# Side-chain changes in a minibinder against a Clostridioides difficile cytoskeletal protein

The starting design is a 70-residue minibinder that lies along the C-terminal stretch of its target, a polymer-forming cytoskeletal family protein from Clostridioides difficile. The structures and binding outcomes described here are all computational estimates, and none has been measured.

Target sequence, which may be one domain of the protein: MNEELSSLRFDGVGKCKGGIFDNVNISGTGKIEGSVKCSKFDSSGSAKVFGTTECNEFFTSGLSKVEGNILASKVEISGLLRCTGNINSVEIDTNGIINVEGSIKSDIIHGEGYLKANENIDCENVNLSGILECNGFLNCEEVNIKWNF

Starting binder: MEKLEKAEFIEEDGKNKVIVVLSEKAENPIKEKLKYSRNGTTVEVWPDEKGDLNLKIFRANVRLHTIEED

In silico complex, binder last:
Amino acid sequence: MNEELSSLRFDGVGKCKGGIFDNVNISGTGKIEGSVKCSKFDSSGSAKVFGTTECNEFFTSGLSKVEGNILASKVEISGLLRCTGNINSVEIDTNGIINVEGSIKSDIIHGEGYLKANENIDCENVNLSGILECNGFLNCEEVNIKWNF
Amino acid sequence: MEKLEKAEFIEEDGKNKVIVVLSEKAENPIKEKLKYSRNGTTVEVWPDEKGDLNLKIFRANVRLHTIEED
């Protein structure tokens, strides 16, 4: 990579326009008014993005709301993610809540918790301990769900 | 402990639908393995030896709803 990219960091309360960053880190409350492209998006606080988030790795251990799409190689959630658009990924690893108003496309979805898509889920493998809800069509080679109560 | 109150693999408006209803207070809980097949899609639902409930779908092309009752 021959470009100098700055990172976006919210440790308190802040907002900014969207853009292209190296890393986005939100441990406080951050509001991004536009689409984001970065290497890693990491929210351990409260994040709201008004646009699409495109990255390699998307992490949430707090609260994230994306009003747009998420395009990421890896999505890892241990808090709450709400996405008003679609998620397109290779791997989704969850131990929390994922609520998607659009569709989910991923090769692998695994973990625990609650995963909901209001449209389609297209994947190769789902392995989830918890609740999977798909209001569209779940198109998947193999789905394994276990309820551990 | 959640119990399997109902599991269905039905056709609605020409499309496949899987419904699973879980309840701690099910009056007649399903204790056997259920298996359904249609057009290459296979759905299995069962309680294991620990009482944990399992759902397996091969070649899914279904709507899926899991309902938890009080």

The binder's fifth and sixth strands make backbone hydrogen bonds with the target, the fifth along Val143 to Trp147 and the sixth along Glu133 to Cys140. Binder side chains meet a series of hydrophobic target residues, including Leu138, Ile145 and Trp147, while salt bridges reach target Glu142 and Lys146. Each mutant is compared with its parent, the best design up to that point.

## Leu64Lys

Binder Leu64, in the sixth strand, rests against target Leu132 and Leu138 and shares a backbone hydrogen bond with Cys134. In this binder, Leu64Lys is predicted to reduce binding sharply, and it is dropped. The mutant cannot be placed reliably on the target, probably because a charge is costly to bury between two leucines.

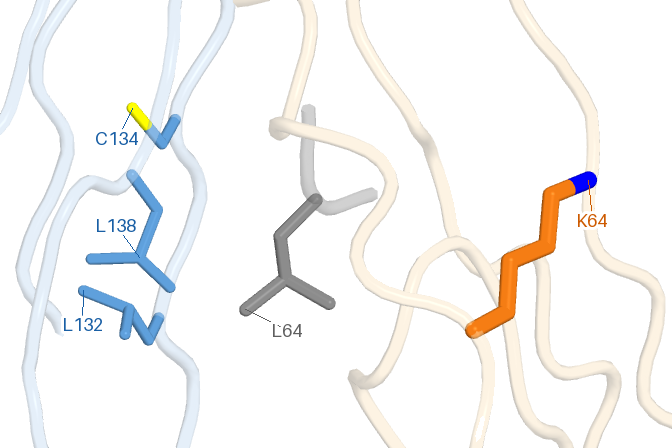
Leu64Lys is laid onto the parent's pose, with the old side chain gray, the new one orange, and target Leu132, Cys134 and Leu138 blue. The close-ups each come from a single predicted structure, whose polar contacts are dashed; the discussion ignores those that don't recur across predictions.

## Asp48Val

Asp48, in the binder's fourth strand, forms a salt bridge with target Lys146. Carrying Asp48Val, the binder is expected to bind far worse than the parent, so aspartate stays. No dependable model of the complex emerges. Valine cannot pair with the lysine, which may explain the loss, though an effect on the binder's own fold is also possible.

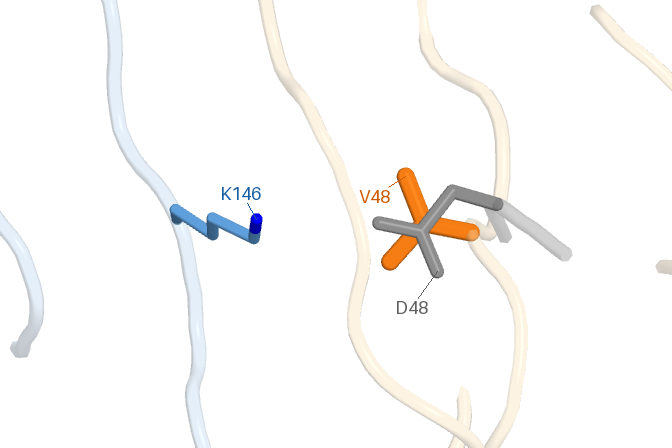
Asp48Val is overlaid on the parent's pose beside target Lys146.

## Leu64Met

This change puts a flexible, uncharged side chain where binder Leu64 touches target Leu132 and Leu138. With Leu64Met, the complex is predicted to form less readily, and the parent stands. Methionine keeps Leu138 and the backbone bond to Cys134 but loses Leu132, and binder Thr66 comes away from target Ile131. The penalty is smaller than for lysine, suggesting that the site needs hydrophobicity first and leucine's branched shape second.

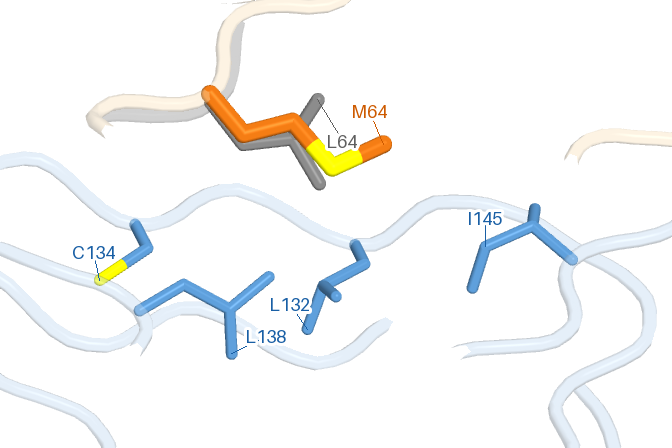
Leu64Met is shown with target Leu132, Cys134, Leu138 and Ile145.

## Ala60Val

Ala60, in the binder's sixth strand, sits against target Leu138 and Cys140 and hydrogen-bonds to the Cys140 backbone. Relative to the parent, Ala60Val makes the computed interaction much weaker, and it is set aside. The mutant has no convincing bound position. The likely trouble is that two extra methyl groups do not fit where the backbones come so close.

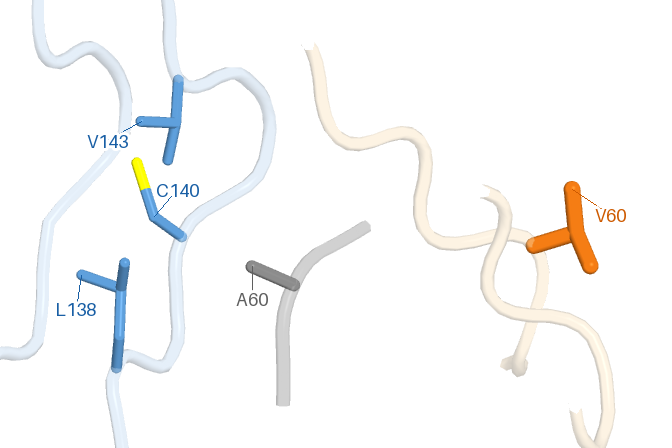
Ala60Val is placed on the parent's pose near target Leu138, Cys140 and Val143.

## Ala60Ile

The same binder alanine, next to target Leu138 and Cys140, now becomes isoleucine. The change greatly reduces predicted binding, so Ala60 remains. Again the complex cannot be modelled with confidence. Both replacements are larger than alanine and branch at the beta carbon, so crowding would account for both results.

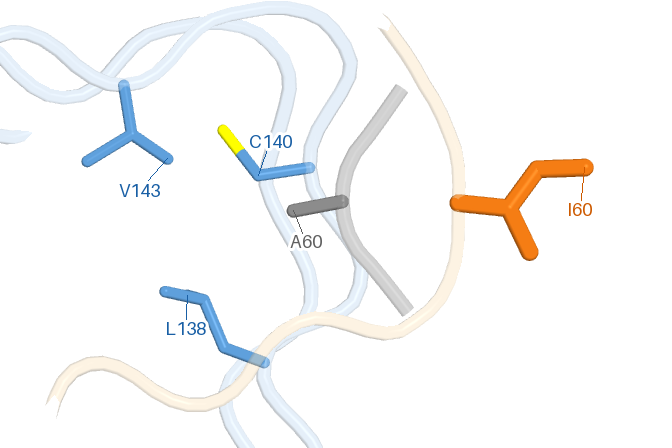
Ala60Ile is laid onto the parent's pose with target Leu138, Cys140 and Val143.

## Arg63Leu

Binder Arg63, in the sixth strand, lies against the ring of target Phe137. With Arg63Leu, the binder is predicted to bind far better, and this mutant becomes the parent. Leucine keeps the Phe137 contact and plausibly gives the ring a compact nonpolar partner with no charge to accommodate.

Some neighboring contacts loosen. Binder Phe58 leaves target Glu142, and target Leu138 loses both its packing with binder Ala60 and its backbone bond to binder Asn61. The contacts alone therefore do not explain the size of the gain.

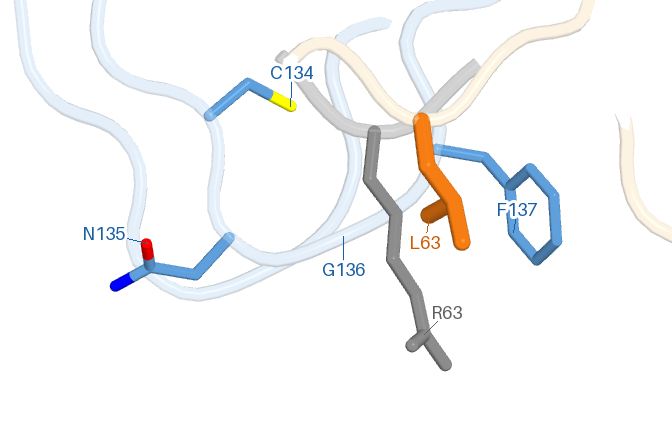
Arg63Leu appears beside target Cys134, Asn135, Gly136 and Phe137.

## Glu2Leu

Glu2, in a loop at the binder's N-terminus, touches target Phe149. After Glu2Leu, the complex is expected to form about as readily as before, and the change is not kept. Leucine touches the same ring. Both residues lie at chain ends, where mobility may limit the value of a more hydrophobic contact.

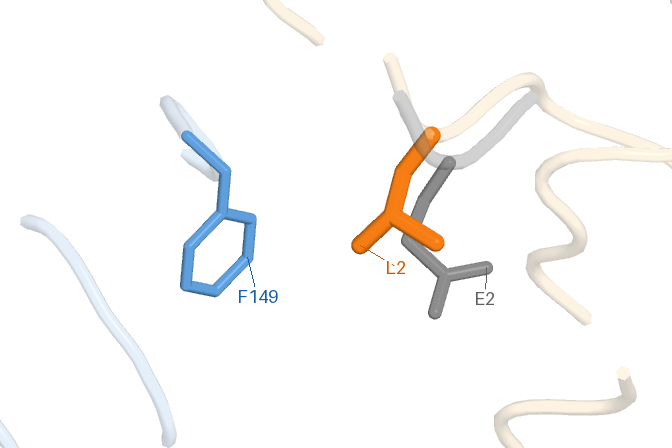
Glu2Leu is shown next to target Phe149.

## Phe58Arg

In the present parent, Phe58 of the binder's fifth strand only grazes target Glu141. Phe58Arg leaves the modelled interaction about as strong, so the parent is unchanged. Arginine gains a salt bridge to target Glu142, but binder Arg59 loses its bridge to Glu141 and binder Ile57 loses its packing against target Val143. These effects may simply cancel.

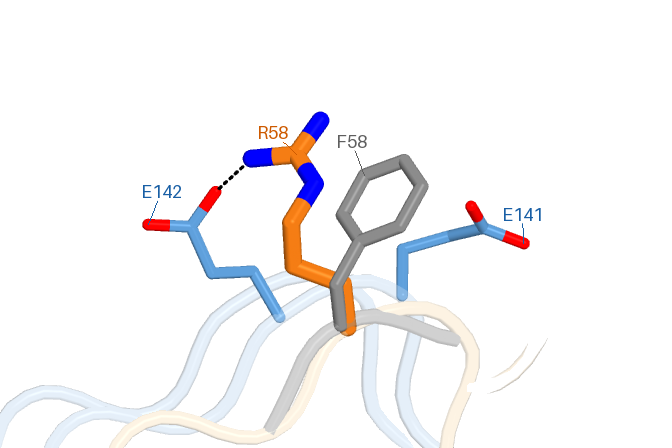
Phe58Arg is drawn with target Glu141 and Glu142.

## Leu55Ala

Binder Leu55, in the fifth strand, pairs with the backbone of target Ile145 and presses against the Ile145 and Trp147 side chains. Leu55Ala cuts predicted binding severely and is discarded. Alanine retains the backbone bond and some contact with Trp147 but no longer reaches the Ile145 side chain. Strand pairing here apparently needs the support of hydrophobic packing.

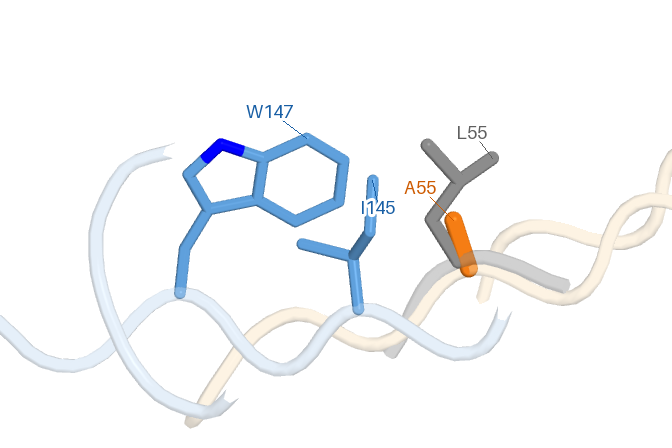
Leu55Ala is shown against target Ile145 and Trp147.

## Leu22Phe

Leu22 reaches from the binder's second strand to target Trp147. Carrying Leu22Phe, the binder is computed to bind much like the parent, and leucine is retained. The ring touches target Phe149 as well as Trp147. There seems to be room for it, but the added contact brings no evident benefit.

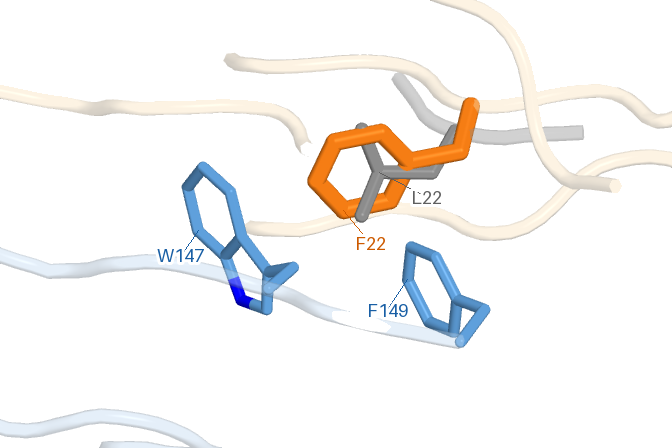
Leu22Phe appears with target Trp147 and Phe149.

## Ile57Arg

Ile57, in the binder's fifth strand, meets target Val143 through both a backbone hydrogen bond and its side chain. With Ile57Arg, the complex is predicted to form far less readily, and the change is rejected. No trustworthy bound arrangement is found. A long, charged side chain is presumably a poor substitute for one that favors a strand and complements valine.

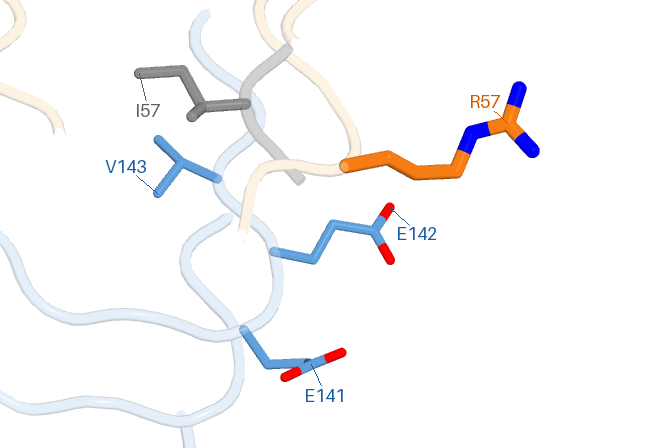
Ile57Arg is overlaid on the parent's pose near target Glu141, Glu142 and Val143.

## Leu53Val

Binder Leu53, also in the fifth strand, hydrogen-bonds to the backbone of target Trp147 and leans on its side chain. Relative to the parent, Leu53Val makes the predicted interaction stronger, and it is carried forward with Arg63Leu. Valine makes the same contacts, so they do not explain the improvement. Its greater preference for strand conformations may steady the pairing.

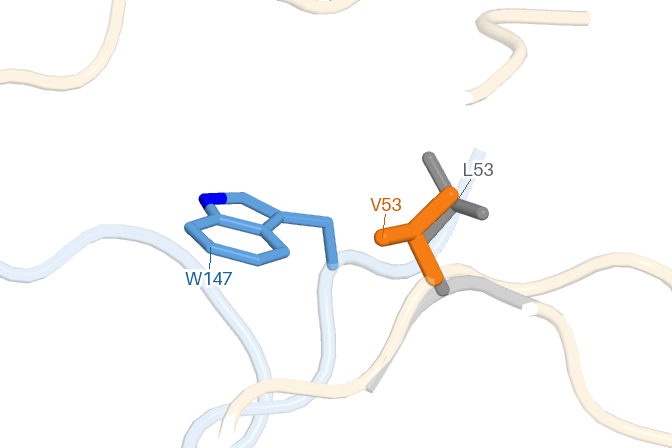
Leu53Val is shown beside target Trp147.

## Leu55Phe

Here an aromatic ring replaces binder Leu55, which contacts target Ile145 and Trp147. In this binder, Leu55Phe reduces modelled binding, so leucine stays. Phenylalanine keeps both contacts and the backbone bond, but Trp147 loses its packing with binder Val20 and Val53, instead touching and hydrogen-bonding to binder Glu68. The ring seems to disturb the cluster around the tryptophan. Taken with the alanine mutant, this points to a site sized for leucine.

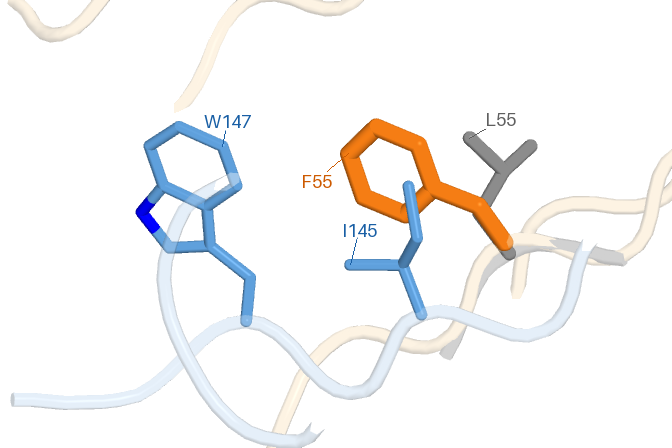
Leu55Phe is drawn with target Ile145 and Trp147.

## Ile57Asn

Binder Ile57, the partner of target Val143, changes to a neutral polar residue of similar length. The Ile57Asn mutant is expected to bind far worse than the parent and goes no further. As with arginine, its position on the target is uncertain. Since asparagine is neither long nor charged, the shared problem is probably the loss of a hydrophobic, strand-favoring residue.

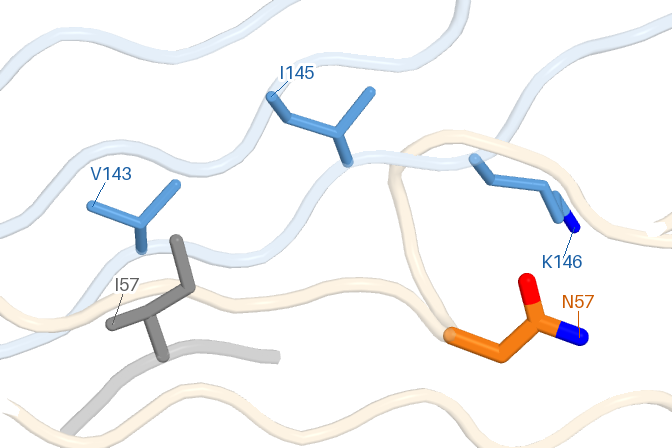
Ile57Asn is placed on the parent's pose with target Val143, Ile145 and Lys146.

## Glu2Leu in the Val53 background

Binder Glu2 still touches target Phe149 in the parent that carries Val53. Upon Glu2Leu, the modelled complex forms about as readily, and glutamate stays. Leucine maintains the Phe149 contact, and binder Phe58 settles against target Glu141. The agreement between the two backgrounds suggests that little depends on this choice of side chain.

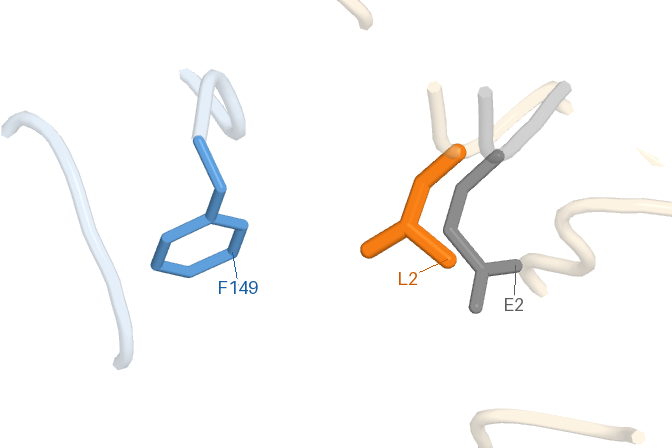
Glu2Leu appears alongside target Phe149.

## Phe58Arg in the Val53 background

Binder Phe58 makes only glancing contact with target Glu141 in this parent too. Phe58Arg makes the computed interaction neither clearly stronger nor weaker and is not adopted. This time arginine just brushes Glu141 and Glu142, while binder Val62 gains contact with target Leu138. The salt bridge seen earlier does not recur, so it is probably not a firm feature of the interface.

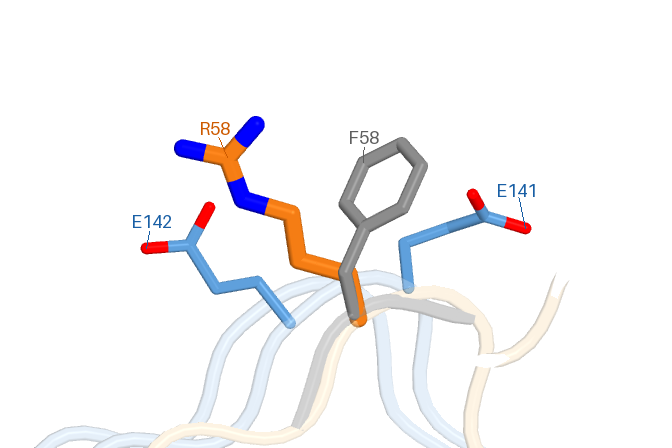
Phe58Arg is shown near target Glu141 and Glu142.

## Arg59Lys

Arg59, in the loop between the binder's fifth and sixth strands, holds target Glu141 by a backbone hydrogen bond and a salt bridge. Arg59Lys does not appreciably alter predicted binding, and the parent keeps arginine. Lysine preserves both interactions, so either positive side chain appears to serve.

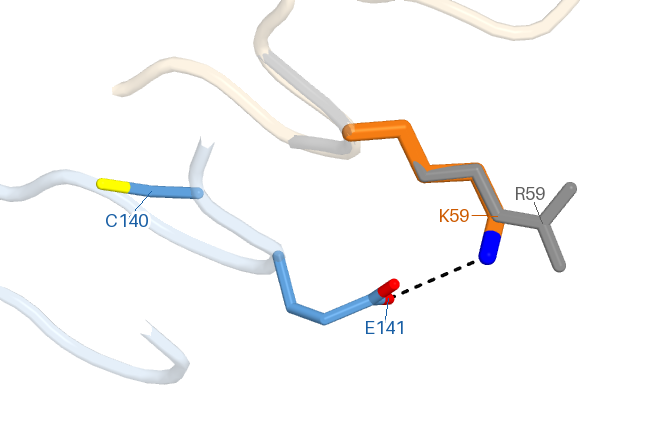
Arg59Lys is drawn beside target Cys140 and Glu141.

## Glu68Phe

Glu68, in the binder's sixth strand, by now only skims target Ile131. Carrying Glu68Phe, the binder is predicted to bind better than the parent, and the change is kept. The ring packs against target Ile131, Trp147 and Phe149, and binder Val62 picks up contact with target Leu138. Phenylalanine likely helps by replacing a charge with a broad nonpolar surface that joins residues from both ends of the bound stretch.

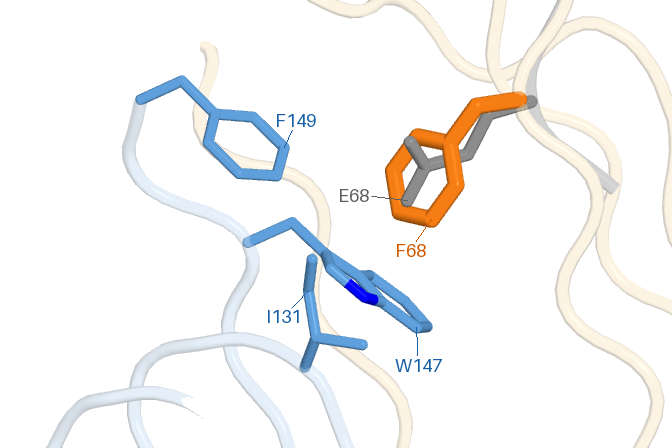
Glu68Phe is shown among target Ile131, Trp147 and Phe149.

## The design with Leu53Val, Arg63Leu and Glu68Phe

The best design of the series combines these three changes. It is predicted to bind far better than the starting design, and its interface is modelled with confidence.

Final binder: MEKLEKAEFIEEDGKNKVIVVLSEKAENPIKEKLKYSRNGTTVEVWPDEKGDVNLKIFRANVLLHTIFED

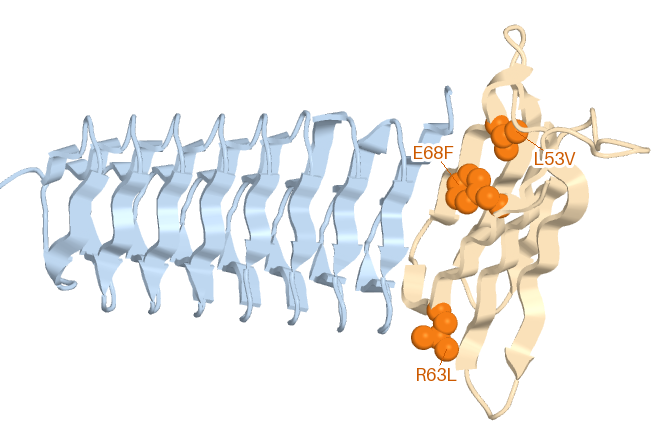
The whole final complex is shown with the target pale blue, the binder pale orange, and the side chains changed by Leu53Val, Arg63Leu and Glu68Phe as orange spheres.

## What this target wants from a binder

The predictions favor a binder that pairs its strands with the target's backbone from Leu138 to Trp147 and supports that pairing with hydrophobic side chains of well-matched size. Target Trp147 is the hub, surrounded by binder Val20, Leu22, Val53, Leu55, Thr66 and Phe68. In this cluster, valine is preferred to leucine at 53, leucine to both alanine and phenylalanine at 55, and phenylalanine to glutamate at 68, where the ring also reaches target Ile131 and Phe149.

Elsewhere, the favored binder has leucine at 63 against target Phe137, leucine at 64 against target Leu138, isoleucine at 57 opposite target Val143, and a small alanine at 60 beside target Cys140. Binder Asp48 is preferred to valine, although its salt bridge is absent from the final model and the reason remains uncertain.

The changes to avoid, on these predictions, are polar or charged residues at binder position 57, lysine or methionine at 64, branched bulk at 60, and a much smaller or larger side chain at 55. Positions 2, 22, 58 and 59 accept the replacements tried with no clear computed gain, so an extra contact or salt bridge is not by itself a reason to expect tighter binding.